User: What is the target, and where is its site?

Expert: It is a RelE/StbE family addiction module toxin from Pseudomonadota. The site lies on its helices and neighbouring strands. All structures and binding effects here are computed and would need experiments to confirm them.

User: The target sequence is: MIVVWLQDALDDLDRNIDYIAERNPSAAVDQDELITDQVSAHANFPEMGRTGRMKTTRELVIQGTAFIAVYRVKKRYKIVEVIRLLHGNQQWP

The starting minibinder, 63 residues long, is: MINGFDYENWEEYLTEEEAREFEEAQEQAFREYGEKNPPLYRLALQKIDRKMKMKVIKRLLAQ

Co-folded model of the target and the binder:
Amino acid sequence: MIVVWLQDALDDLDRNIDYIAERNPSAAVDQDELITDQVSAHANFPEMGRTGRMKTTRELVIQGTAFIAVYRVKKRYKIVEVIRLLHGNQQWP
Amino acid sequence: MINGFDYENWEEYLTEEEAREFEEAQEQAFREYGEKNPPLYRLALQKIDRKMKMKVIKRLLAQ
């Protein structure tokens, strides 16, 4: 399946990675790779994520980070749609 | 500045080759979306920006 990052999710990713990069550029590269690599790999097994806080969503805990990717599976279009990227203690919705 | 580089101004550190790659990707996004689909064009530019930013930071860290 193909991964599509919605605007809010890409903004979440940018904001969080930029915050890290200001303090530790090496960590920012590492975290960005962990997030994007795990989301991409997960698209091959999208039903393995846990049921999300909102109906029709699922959640992927990004190993090695404090982040959770909230996504939907659009099976008809063969896409995994990333809706938000949350820090582990962040309330959402 | 960290390690002598201002990573917030990462575009200042583009090599000639990276600058060409960056511009070509932006032009491709314009051809595909441009004013025909502004939301998708903005998303495409954001992804291009992110990809080049991470590439440049990674290269600077390796120096």

In the first round, does the binder bind better with M54V?

Expert: No, it is predicted to bind worse than the reference, meaning the best design so far. Met54, on the binder's second helix, rests against target Ile17, Val29 and Asp32. The variant has no reliable pose; the short, branched valine may not reach that patch.

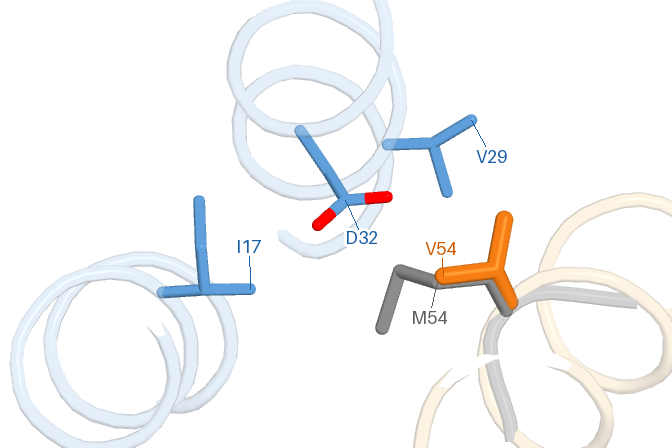
M54V laid onto the earlier pose, with the old side chain gray, the new one orange, and target Ile17, Val29 and Asp32 blue. Only one of the repeated predictions is pictured each time, with dashes for its possible hydrogen bonds; the text counts only contacts that most of the models share.

User: I need a binder at least as good as the reference. Does Y7F with L43T clear that bar?

Expert: Yes, it roughly matches it in predicted binding, so the reference stays. In the binder's loop, Phe7 keeps target Pro25 and adds Ala21. On the second helix, Thr43 trades packing against target Gln7 and Leu10 for a hydrogen bond to Gln7.

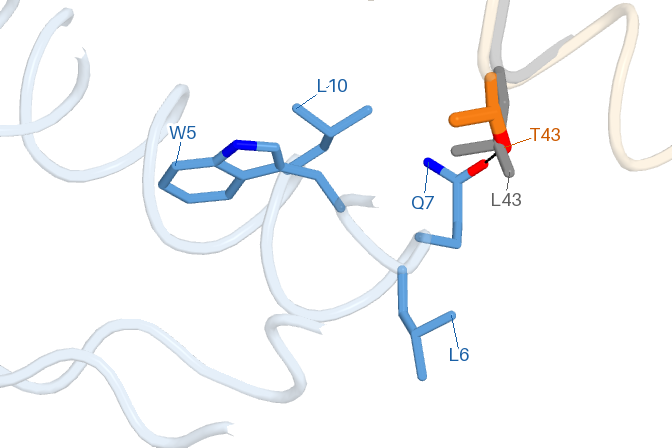
L43T beside target Trp5, Leu6, Gln7 and Leu10.

User: Is Q46M with K58E likely to hurt the interaction?

Expert: Yes, it is predicted to hurt, and no dependable pose emerges. Binder Gln46 hydrogen-bonds to target Gln7, Asp11 and Asp14, while binder Lys58 pairs with target Glu33. Methionine cannot donate those bonds and glutamate reverses the charge, so either substitution could be responsible.

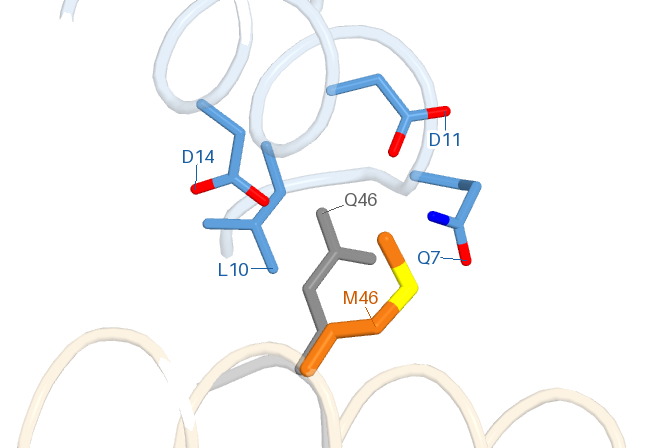
Q46M laid onto the earlier pose, near target Gln7, Leu10, Asp11 and Asp14.

User: True or false: with L61N, the binder no longer binds as well as the reference.

Expert: True, predicted binding is far worse. Leu61, near the binder's end, covers target Pro25 and Ser26. The variant cannot be placed confidently, suggesting that polar asparagine is a poor replacement for that hydrophobic contact.

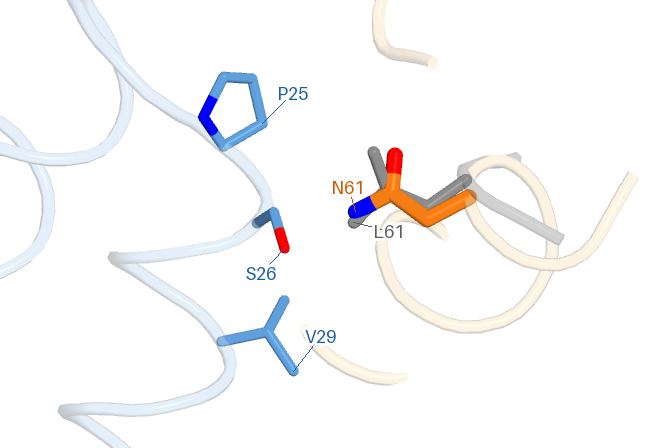
L61N laid onto the earlier pose, near target Pro25, Ser26 and Val29.

User: Does it bind better with L61G?

Expert: No, it is predicted to bind worse. Lacking a side chain, glycine only grazes target Pro25. The pose shifts, and binder Ile2 and Tyr7 also leave that proline, so leucine probably helps seat this end.

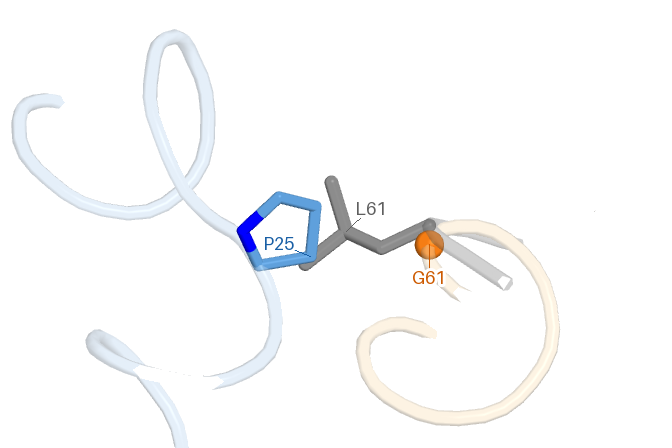
L61G near target Pro25, with the old binder laid onto the new pose.

User: Is K47F at least as good as the reference?

Expert: Yes, it far surpasses it in predicted binding and becomes the reference. Lys47, on the binder's second helix, hardly reaches target Leu10, whereas phenylalanine packs against Trp5, Leu10 and Thr36. The ring plausibly buries this largely nonpolar patch. The pose also shifts, bringing binder Phe5 onto target Ile17, Ala21 and Pro25.

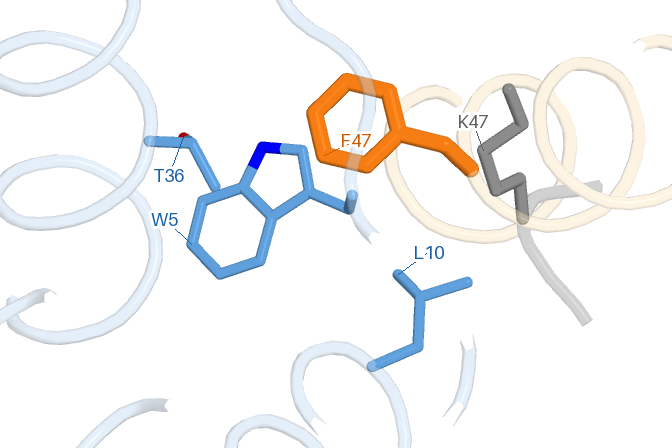
K47F beside target Trp5, Leu10 and Thr36.

User: Would F47M with L61I hurt the interaction?

Expert: Yes, the predictions say so. Binder Met47 keeps target Trp5 and Leu10 but loses Thr36, while binder Ile61 keeps target Pro25 and adds Ser26. Losing the broad ring may be the cost, though neither substitution is isolated.

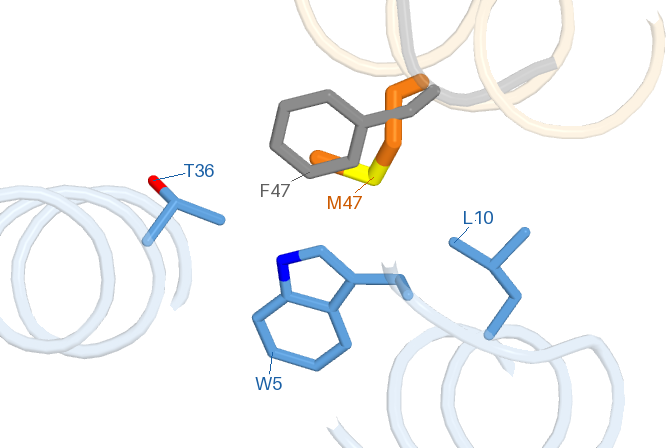
F47M beside target Trp5, Leu10 and Thr36.

User: True or false: I48V binds less well than the reference.

Expert: True, its computed binding is weaker. Neither side chain at this second-helix position steadily touches the target, so direct contacts do not explain the result.

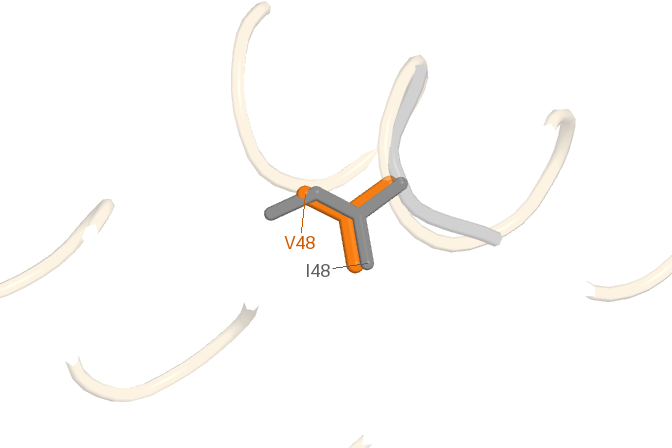
I48V, with no target residue close enough to draw.

User: Does the binder do better with Q46R and R50L?

Expert: No, predicted binding is about the same, and the reference stays. Binder Leu50 gives up arginine's salt bridges to target Asp14 and Asp32 and meets Leu10. In this different pose, binder Arg46 bridges to target Asp32 and hydrogen-bonds to Thr36, perhaps compensating.

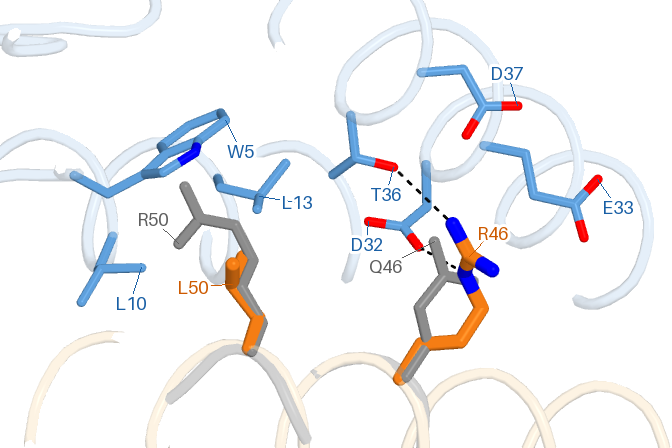
Q46R and R50L near target Leu10, Asp32, Glu33 and Thr36, with the old binder laid onto the new pose.

User: Does K51R meet the bar set by the reference?

Expert: No, it is predicted to fall short. Lys51, on the binder's second helix, has no steady partner, while arginine touches target Thr36 without forming a salt bridge. Binder Phe5 loses target Ile17, but the contacts offer no clear cause.

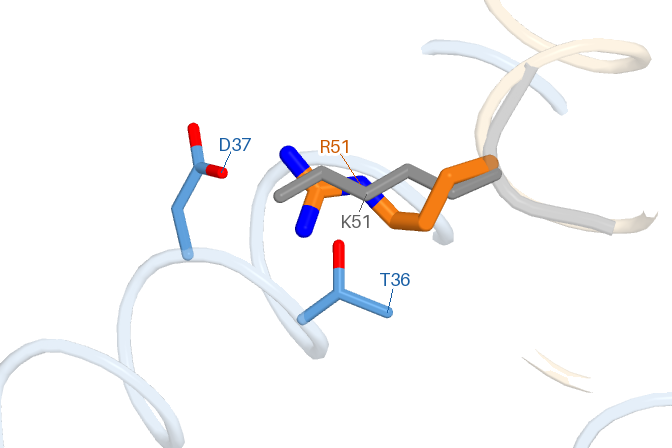
K51R beside target Thr36 and Asp37.

User: Is K58M likely to harm binding?

Expert: Yes, a large loss is predicted, with no trustworthy pose. Binder Lys58 lies against target Val29 and forms a salt bridge with Glu33. Methionine offers similar length without the charge, suggesting that the charge matters.

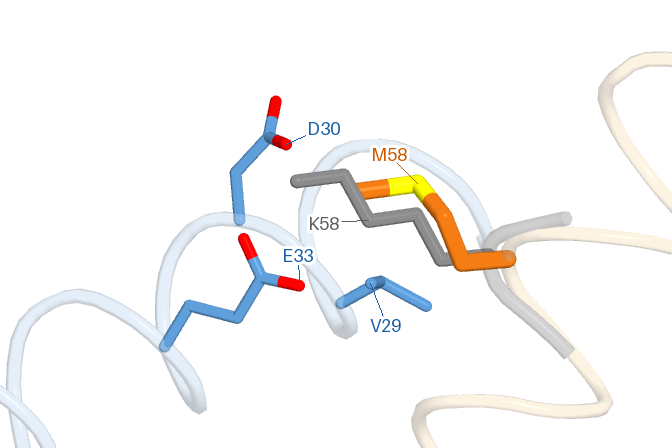
K58M beside target Val29, Asp30 and Glu33.

User: True or false: F5W with L43A weakens binding.

Expert: True, as modelled. The binder's bulkier Trp5 keeps target Ala21, Ala28 and Val29 but loses Ile17 and Pro25. Its small Ala43 gives up leucine's packing against target Leu6 and Gln7. Either loss could contribute.

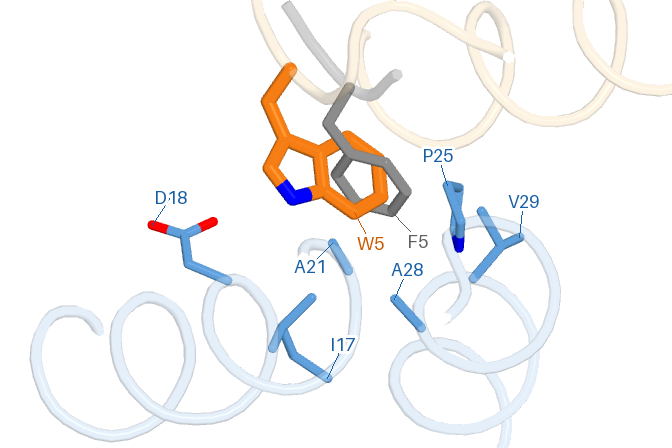
F5W near target Ile17, Ala21, Pro25, Ala28 and Val29.

User: Does N3D improve binding?

Expert: No, predicted binding is worse. This binder loop position has no lasting target contact before or after. Nearby Phe5 loses target Ile17, Ala21 and Pro25, so the effect may be indirect.

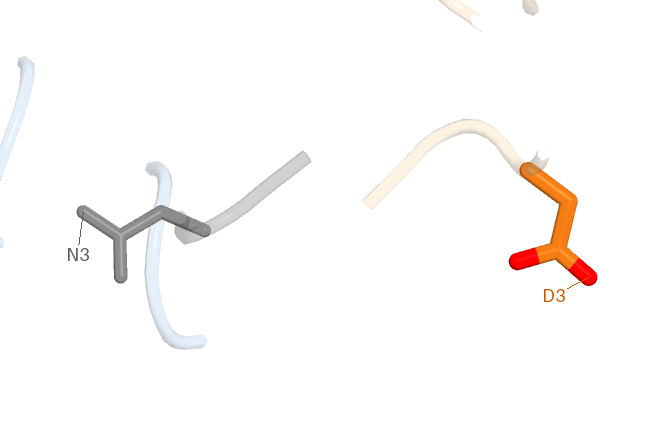
N3D, with the old binder laid onto the new pose and no target residue close enough to draw.

User: I need to at least match the reference. Does L40Y with K51R manage that?

Expert: Yes, it is predicted to surpass it, and both substitutions carry forward. Binder Leu40 only brushes target Val4, whereas tyrosine packs against strand residues Val4 and Ile79 and hydrogen-bonds to Glu81. Binder Arg51 now hydrogen-bonds to target Thr36 and pairs with Asp37. Since K51R alone does worse, tyrosine appears to make the difference.

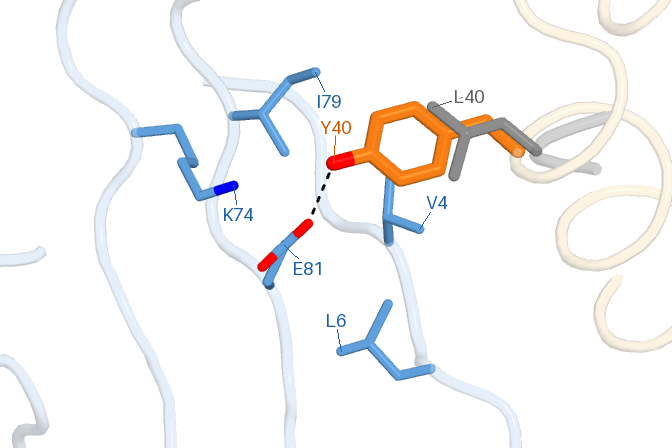
L40Y near target Val4, Ile79 and Glu81.

User: Would R50L with R51Q hurt the interaction?

Expert: No, it is expected to stay about the same, and the reference stands. Salt bridges to target Asp14, Asp32 and Asp37 disappear. Possibly offsetting this, binder Gln51 hydrogen-bonds to target Asp32, and binder Leu43 and Met54 gain nonpolar contacts.

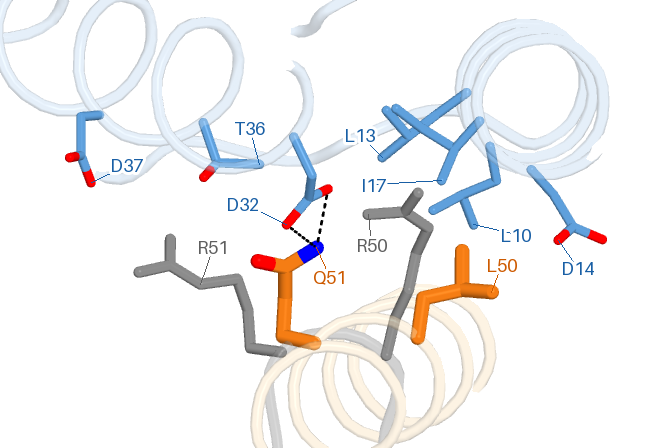
R50L and R51Q near target Asp14, Asp32, Thr36 and Asp37.

User: True or false: with Y33F, the binder no longer binds as well.

Expert: False; it is predicted to bind better and becomes the reference. Tyr33, on the binder's first helix, skims target Ile2 and Val4, while phenylalanine settles against both and Ile79. Removing the hydroxyl probably suits these hydrophobic strand residues.

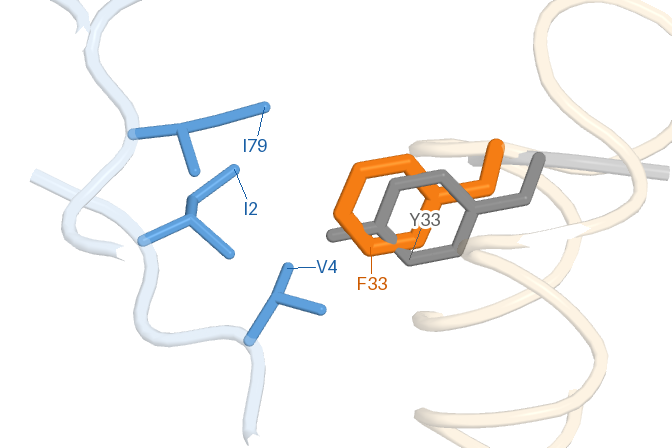
Y33F beside target Ile2, Val4 and Ile79.

User: Does it bind better with R51K?

Expert: No, predicted binding is about the same, so binder Arg51 stays. Lysine, also long and positive, preserves the hydrogen bond to target Thr36 and the salt bridge to Asp37.

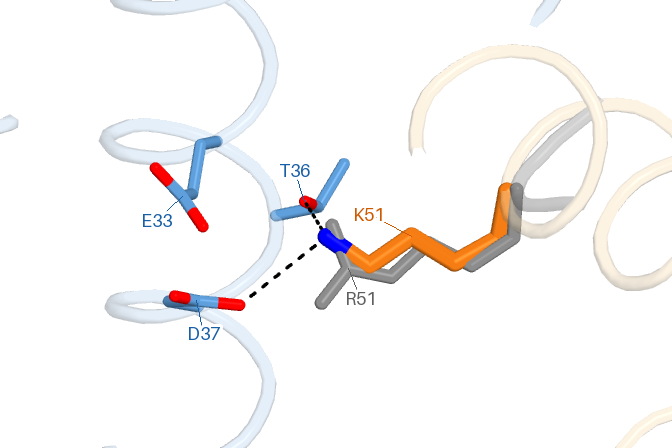
R51K beside target Glu33, Thr36 and Asp37.

User: Does R50K hold up against the reference?

Expert: Yes, it roughly matches it in computed binding, without replacing it. Binder Lys50 keeps the salt bridge to target Asp14 but loses Asp32, which binder Arg51 picks up, perhaps balancing the change.

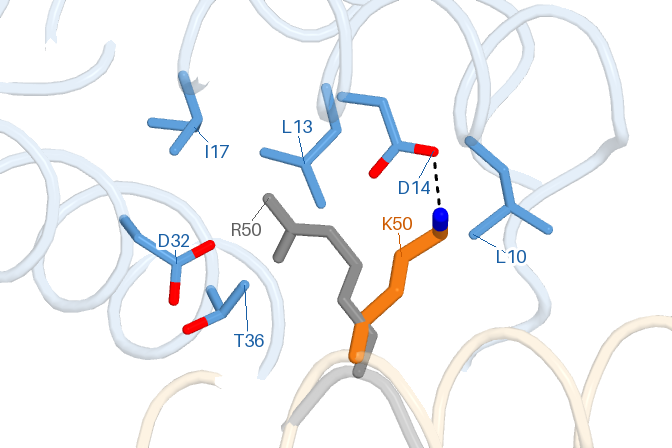
R50K near target Leu10, Leu13, Asp14 and Asp32.

User: Which design is best overall?

Expert: The one carrying Y33F, L40Y, K47F and K51R, which has a confidently modelled interface and far better predicted binding than the start. Its sequence is: MINGFDYENWEEYLTEEEAREFEEAQEQAFREFGEKNPPYYRLALQFIDRRMKMKVIKRLLAQ

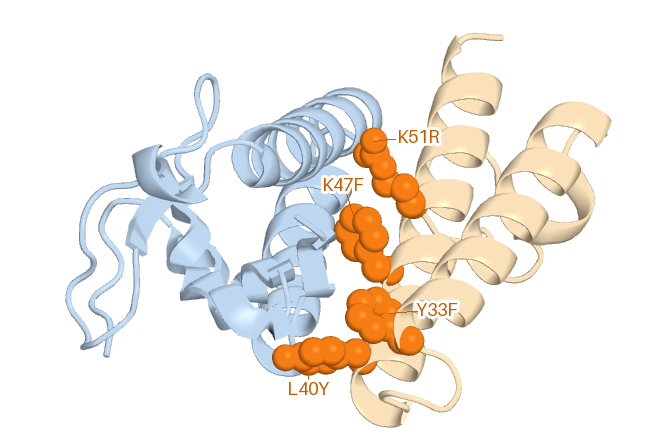
The final complex, with the target pale blue, the binder pale orange, and side chains that differ from the start as orange spheres.

User: What does this target want from a binder?

Expert: The predictions favor aromatic rings on its nonpolar patches: above all binder Phe47 against target Trp5, Leu10 and Thr36, then binder Phe33 and Tyr40 against the strands around target Val4 and Ile79. Tyrosine suits position 40, where it finds a hydrogen-bond partner in target Glu81, while position 33 does better without the hydroxyl.

Along the second helix, they favor keeping the long Met54, the positive Lys58 opposite target Glu33, and the hydrophobic Leu61 on target Pro25. Binder positions 50 and 51 face acidic residues and are more tolerant: in the final design, either accepts lysine for arginine.

They weigh against shortening binder Met54 to valine, removing the charge at 58, or making 61 polar or tiny. Even positions without steady target contact need care, as I48V and N3D both lower predicted binding.